# A minibinder at the surface of an M160 SRCR domain

A methionine, its long, flexible, sulfur-bearing side chain set on a short strand, was the landmark of this site. Around it lay valines, leucines, a histidine and an aspartate, all belonging to our target, an SRCR domain of human scavenger receptor cysteine-rich type 1 protein M160.

The target sequence was: VRLVNGKSQCDGQVEINVLGHWGSLCDTHWDPEDARVLCRQLSCGTALSTTGGKYIGERSVRVWGHRFHCLGNESLLDNCQMTVLGAPPCIHGNTVSVICT

The starting minibinder, 81 residues long, was: SHRTARSVRLLIRDIKRRSPGARIRVKKLSDSITRLIVTNKDGQIIELIVGPGDVITKPLYGKTKRFKHLIENIITEVLQQ

The predicted pose of the binder on its target:
Amino acid sequence: VRLVNGKSQCDGQVEINVLGHWGSLCDTHWDPEDARVLCRQLSCGTALSTTGGKYIGERSVRVWGHRFHCLGNESLLDNCQMTVLGAPPCIHGNTVSVICT
Amino acid sequence: SHRTARSVRLLIRDIKRRSPGARIRVKKLSDSITRLIVTNKDGQIIELIVGPGDVITKPLYGKTKRFKHLIENIITEVLQQ
């Protein structure tokens, strides 16, 4: 997992690598507990905010429909329960962005 | 369902090919839902709940980051077929 198109290493659009390809994460079911785990994993403190929606200049060619179901106390996103969808519907097209402290 | 049974068959095949030494326990929970418990050669354990168009993954034991990533790539390939 990485953050891209942000002002620092601790903010930006969330991307995951699937099958060797980086892509954005659909914001369906993304919540503050997921963001808390992500910021901790990146050594970026806590989650200040997390939004679905448009970031300036982003154009995601690929949006993954993977859904994290973190409780908030996990050390890594990989420790969270997750749903992998075969044909994930990202109907609204909104992707996950985060600002860590 | 036929989609769940197909996904389970392909997952078992591909997991064993790409994680040599993995052991897989299978339990059918309903007509459309099957649980796989996958243990690799290093003793790391991931639970898969397989449905007709999705799979829920849950790490159960060990430092599973790399193993989980492999499993999730396999799931994506299987579900795209």

Every structure here was computed, and every effect on binding was a judgment drawn from a model's assessment of the interface, with nothing measured. Each candidate was made from the best design up to that point, which we will call the incumbent.

## The binder's second helix

We began with N73M and L79S, both in the binder's second helix. The starting design had no reliable placement on the target, so we could not say what Asn73 or Leu79 touched. The predicted consequence of the pair was weakened binding. This candidate could not be placed with confidence either, leaving no contacts to explain the result.

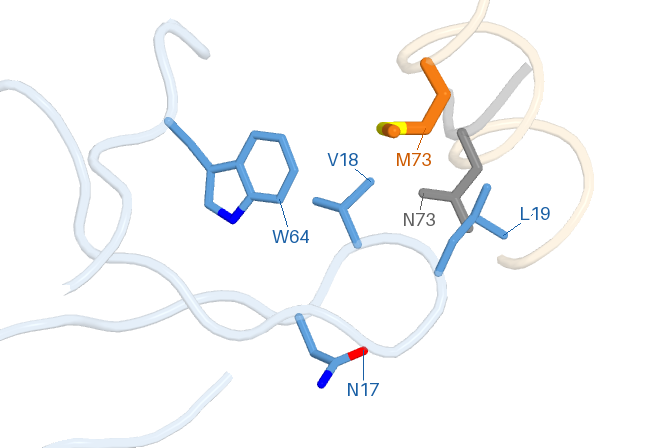
N73M is shown near target Asn17, Val18, Leu19 and Trp64, with the old side chain gray, the new one orange and the target residues blue. Dashes in these pictures mark polar contacts in a single prediction; some don't hold up in repeat predictions, and the text doesn't count them.

The next candidate combined T64N and E77F in the same helix, where the partners of Thr64 and Glu77 were equally unknown. Given these mutations, modelled binding dropped. The binder's position remained uncertain, and we could not separate the effect of the new amide from that of the new aromatic ring.

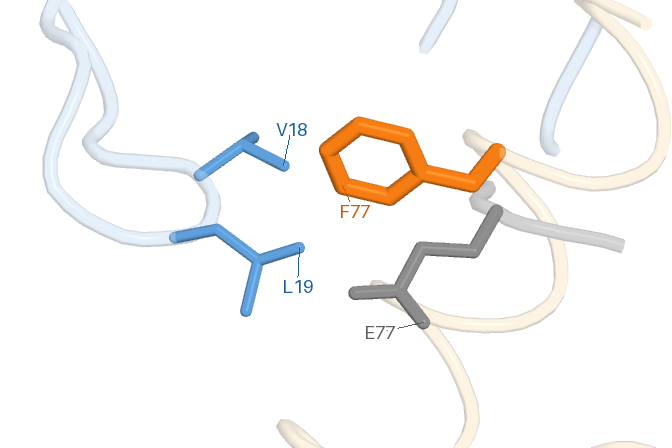
E77F is shown with target Val18 and Leu19.

Then came N73L alone, exchanging the binder's polar Asn73, with no assignable contacts, for a hydrophobic residue of similar size. Predicted affinity showed no real departure from the incumbent. There was still no trustworthy arrangement of the two chains, and the starting design stayed.

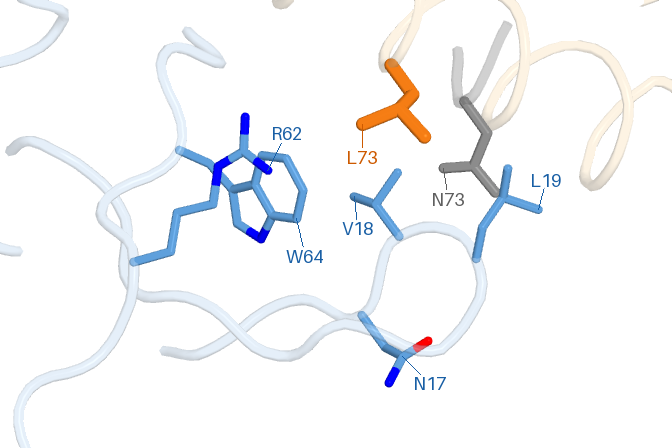
N73L is shown with target Asn17, Val18, Leu19, Arg62 and Trp64.

One position earlier, E72V replaced the binder's charged Glu72, also without known partners, with a compact hydrocarbon side chain. The computed effect was strongly favorable, and this candidate became the incumbent. The binder now had a definite placement, with Val72 resting against our landmark, target Met82. A carboxylate is costly to bury beside a methionine, so valine plausibly allowed the helix to settle where glutamate could not.

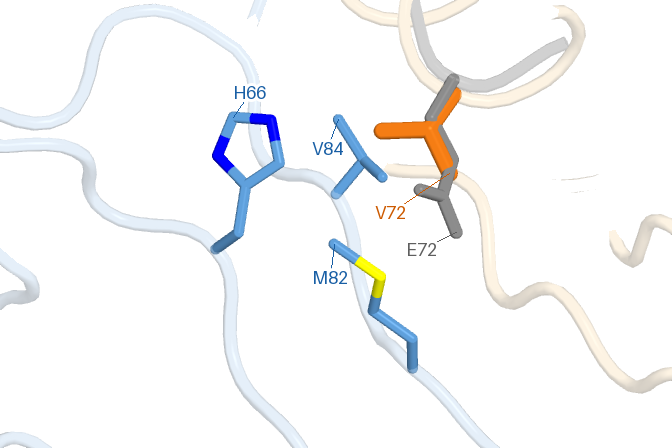
E72V is shown with target His66, Met82 and Val84.

## The paired strands and the helix beside them

With Val72 carried forward, I56T and T57I swapped two neighbors in the binder's fourth strand. Ile56 had lain against target Gln81 and Thr83, while Thr57 shared a backbone hydrogen bond with target Met82. Relative to the incumbent, this candidate was predicted to bind about the same, and it was not kept.

Thr56 still touched Gln81 and made a hydrogen bond to Thr83. Ile57 retained the backbone bond and added packing against Met82, while binder Thr76 gained packing against target His66. Strands pair through their backbones, which may explain why the swap was tolerated.

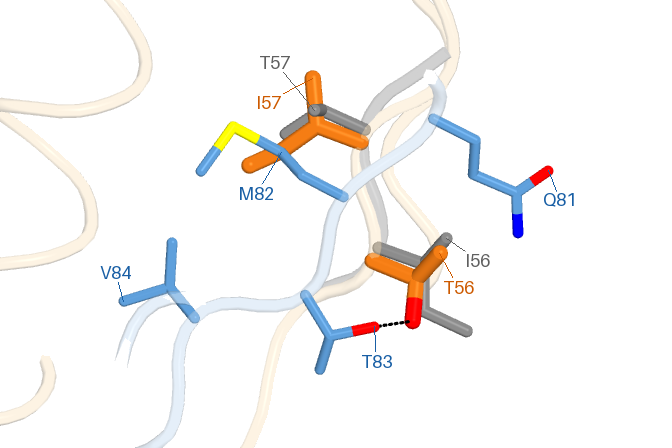
I56T and T57I are shown with target Gln81, Met82, Thr83 and Val84.

D54Y and T76W put aromatic rings on the strand and the helix. Binder Asp54 had contacted target Leu85, and Thr76 had nestled against target Val18 and Leu19 while hydrogen-bonding to His66. The modelled consequence was greatly weakened binding.

Tyr54 only grazed target Leu85 and Gly86. Trp76 reached target Leu19, Trp64 and His66, but without the hydrogen bond. Binder Val55 gained a backbone bond to target Leu85, and Thr57 and Val72 met target Val84. Meanwhile, binder Gly53 and Asn73 lost their bonds to the backbones of target Gly86 and Leu19, and Lys68 lost its packing against target Asp78. The added bulk may have shifted the whole interface, though neither mutation could be blamed alone.

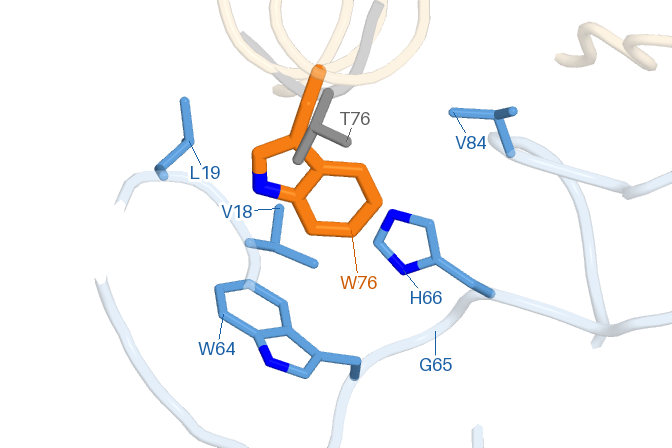
T76W is shown with target Val18, Leu19, Trp64, Gly65, His66 and Val84.

## Around the target's Asp78 and Gln81

H69R altered the binder's His69, which had made a hydrogen bond to the backbone of target Asn17. With arginine there, computed binding stayed level, and the incumbent remained. Arg69 formed a salt bridge with target Asp78, and binder Lys58 met target Gln81, but binder Lys68 no longer leaned on Asp78. The new charge pair may simply have traded one set of interactions for another.

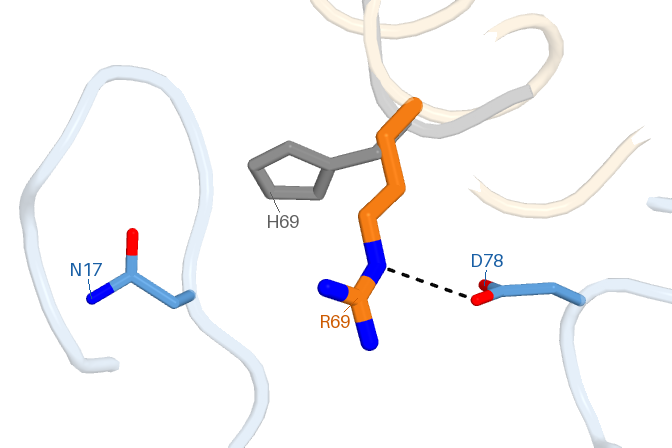
H69R is shown with target Asn17 and Asp78.

Another candidate paired D54S with K68M. Binder Asp54 had touched target Leu85, while Lys68 had lain against target Asp78 and Met82 and hydrogen-bonded to the backbones of Asp78 and Cys80. Expected affinity improved over the incumbent, so both mutations joined Val72.

Yet Ser54 only brushed target Val84 and Leu85, and Met68 scarcely reached Asp78 and Cys80. These contacts did not explain the gain. Removing charges might have lowered the cost of shedding water, but the two mutations were not tested apart.

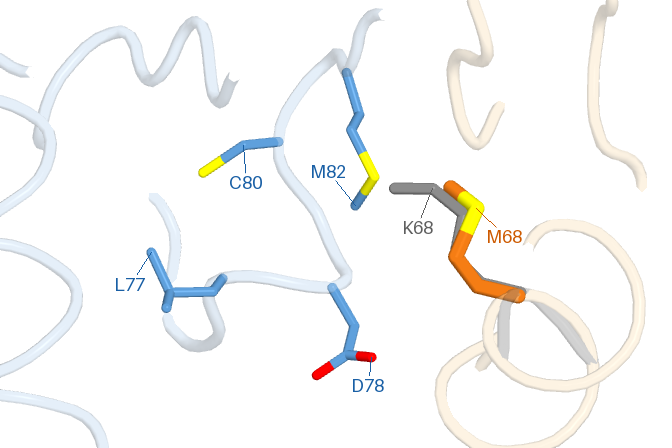
K68M is shown with target Leu77, Asp78, Cys80 and Met82.

On that background came I56L and K65F. Binder Ile56 had rested on target Gln81, and Lys65 on target Leu76 and Asp78. The prediction for this pair was unfavorable.

Leu56 touched both Gln81 and Thr83, whereas Phe65 kept only Leu76. Binder Val55 gained packing and a backbone bond with target Leu85, and Thr57 gained a hydrogen bond to the backbone of target Met82. However, binder Gly53 lost its bond to target Gly86, and Leu79 came away from target Val84 and Gly86. Those losses may have outweighed the gains.

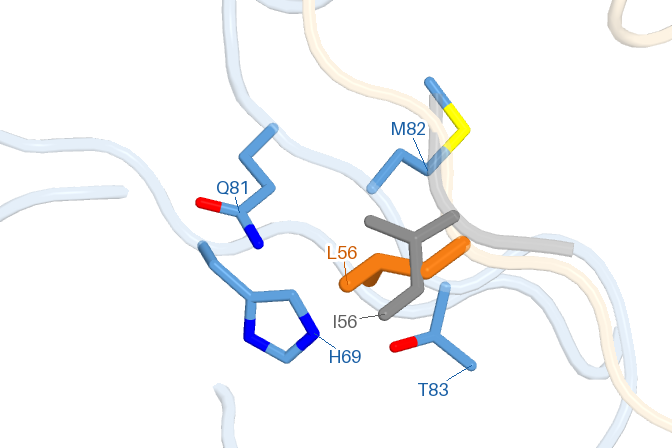
I56L is shown with target His69, Gln81, Met82 and Thr83.

I56W and L79T enlarged one binder side chain and shortened another. Ile56 had contacted target Gln81, and Leu79 had covered target Val84, Leu85 and Gly86. Relative to the incumbent, the candidate was predicted to bind far worse.

Trp56 both touched and hydrogen-bonded to Gln81, and binder Ser54, Thr57 and Lys58 added packing along the target strand. Thr79, though, hardly reached the patch that leucine had covered. Losing that hydrophobic cover was a plausible cause, although the tryptophan could also have contributed.

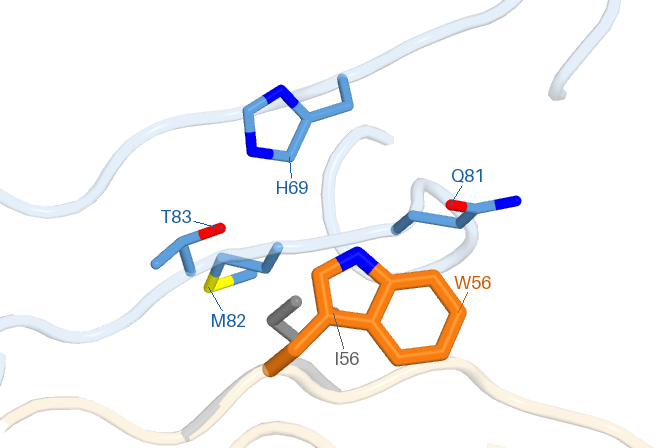
I56W is shown with target His69, Gln81, Met82 and Thr83.

## The margins of the interface

E77F then returned on its own, in a binder whose Glu77 lay against target Leu19. The predicted consequence was preserved binding, and the mutation was left behind. Phe77 made only glancing contact with Leu19, while binder Gln80 picked up target Ala87. The ring apparently found little surface to bury, despite having a leucine nearby.

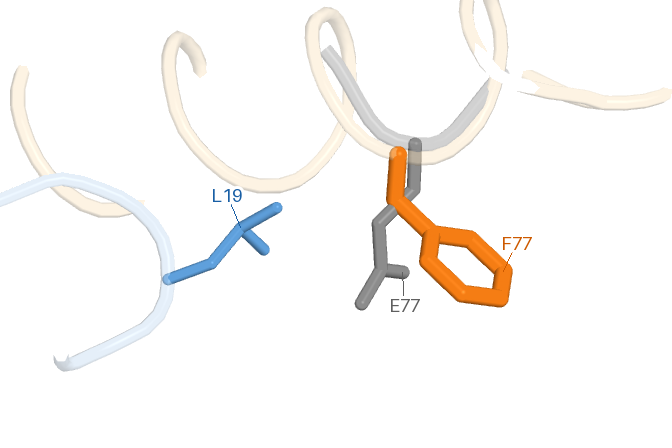
E77F is shown beside target Leu19.

K65S and I75A trimmed two side chains on the binder's helix. Lys65 had contacted target Leu76 and Asp78, and Ile75 had sat against target Val84. Given both mutations, modelled binding rose slightly, making this the new incumbent.

Ser65 just skimmed target Leu76, Asp78 and Asn79, and Ala75 still met Val84. Binder Lys58 and Thr76 gained packing against target Gln81 and His66, respectively. Smaller side chains perhaps let the surfaces fit a little more closely, but neither mutation could claim the credit alone.

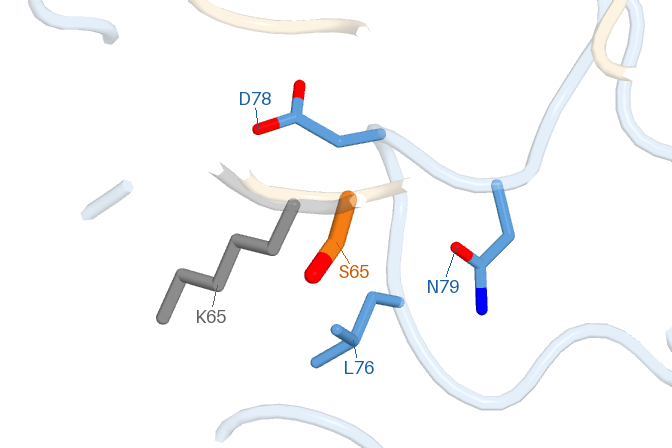
K65S is shown with target Leu76, Asp78 and Asn79.

Back on the binder's strand, S54D restored an aspartate and T57I revisited an isoleucine. Ser54 had been in faint contact with target Val84 and Leu85, and Thr57 had held its backbone bond to target Met82. Computed affinity was essentially unchanged, so the incumbent stayed.

Asp54 only grazed target Thr83, Val84 and Leu85, and Ile57 preserved the backbone bond. This hinted that K68M had mattered more than D54S in their earlier pairing, although the accompanying changes prevented a clean test.

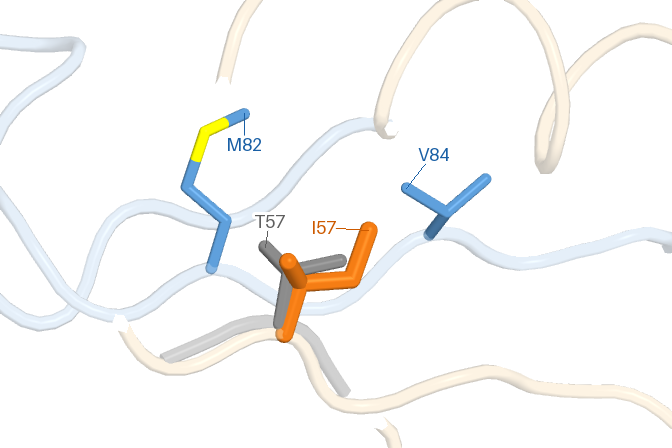
T57I is shown with target Met82 and Val84.

S54L and H69I made two binder positions hydrophobic. Ser54 had lightly touched target Val84 and Leu85, and binder His69 by now scarcely met target Asn17 and Asp78. The pair had no appreciable predicted effect and was not retained. Ile69 settled against Asp78, while Leu54 remained as peripheral as serine had been. Probably neither position offered much nonpolar surface to cover.

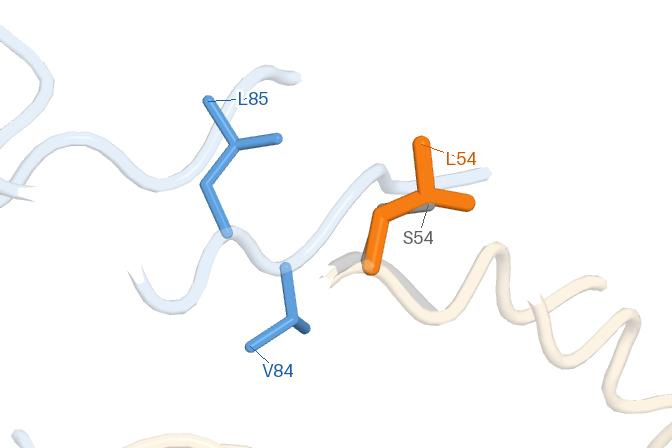
S54L is shown with target Val84 and Leu85.

## The interface as a whole

The best design overall carried D54S, K65S, K68M, E72V and I75A. It had a confidently modelled interface and was predicted to bind far better than the start.

Its sequence was: SHRTARSVRLLIRDIKRRSPGARIRVKKLSDSITRLIVTNKDGQIIELIVGPGSVITKPLYGKTSRFMHLIVNIATEVLQQ

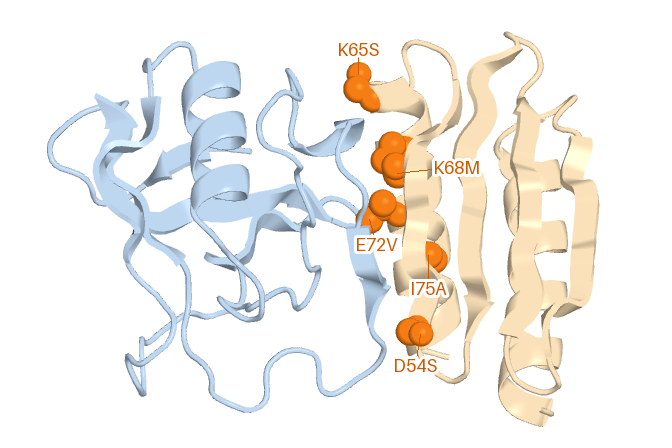
The whole final complex is shown with the target pale blue, the binder pale orange and the side chains that differ from the start as orange spheres.

So what did this target want? Above all, the predictions favored a compact hydrophobic side chain at binder position 72, facing target Met82, with valine far ahead of glutamate. In the best design, binder Met68 also lay against that methionine, a small Ala75 sufficed opposite target Val84, and Leu79 covered Val84 and Leu85. Two modest polar residues held the other flank: binder Asn73 bonded to the backbone of target Leu19, and Thr76 bonded to target His66 while fitting against Val18 and Leu19.

The favored design also paired its backbone with the target's, joining binder Gly53, Val55 and Thr57 to target Gly86, Val84 and Met82. Alongside, binder Ile56 and Lys58 rested on target Gln81, and Pro59 on target Asn79. Binder positions 54, 57 and 69 accepted more than one kind of side chain, and serine was enough at 65.

The clearest thing to avoid was a negative charge at binder position 72. More tentatively, because the evidence came from paired mutations, the predictions disfavored a small polar residue at 79 and large aromatics at 56, 65 or 76. They favored a close nonpolar fit over target Met82 and Val84, with the backbone pairing beside it left intact.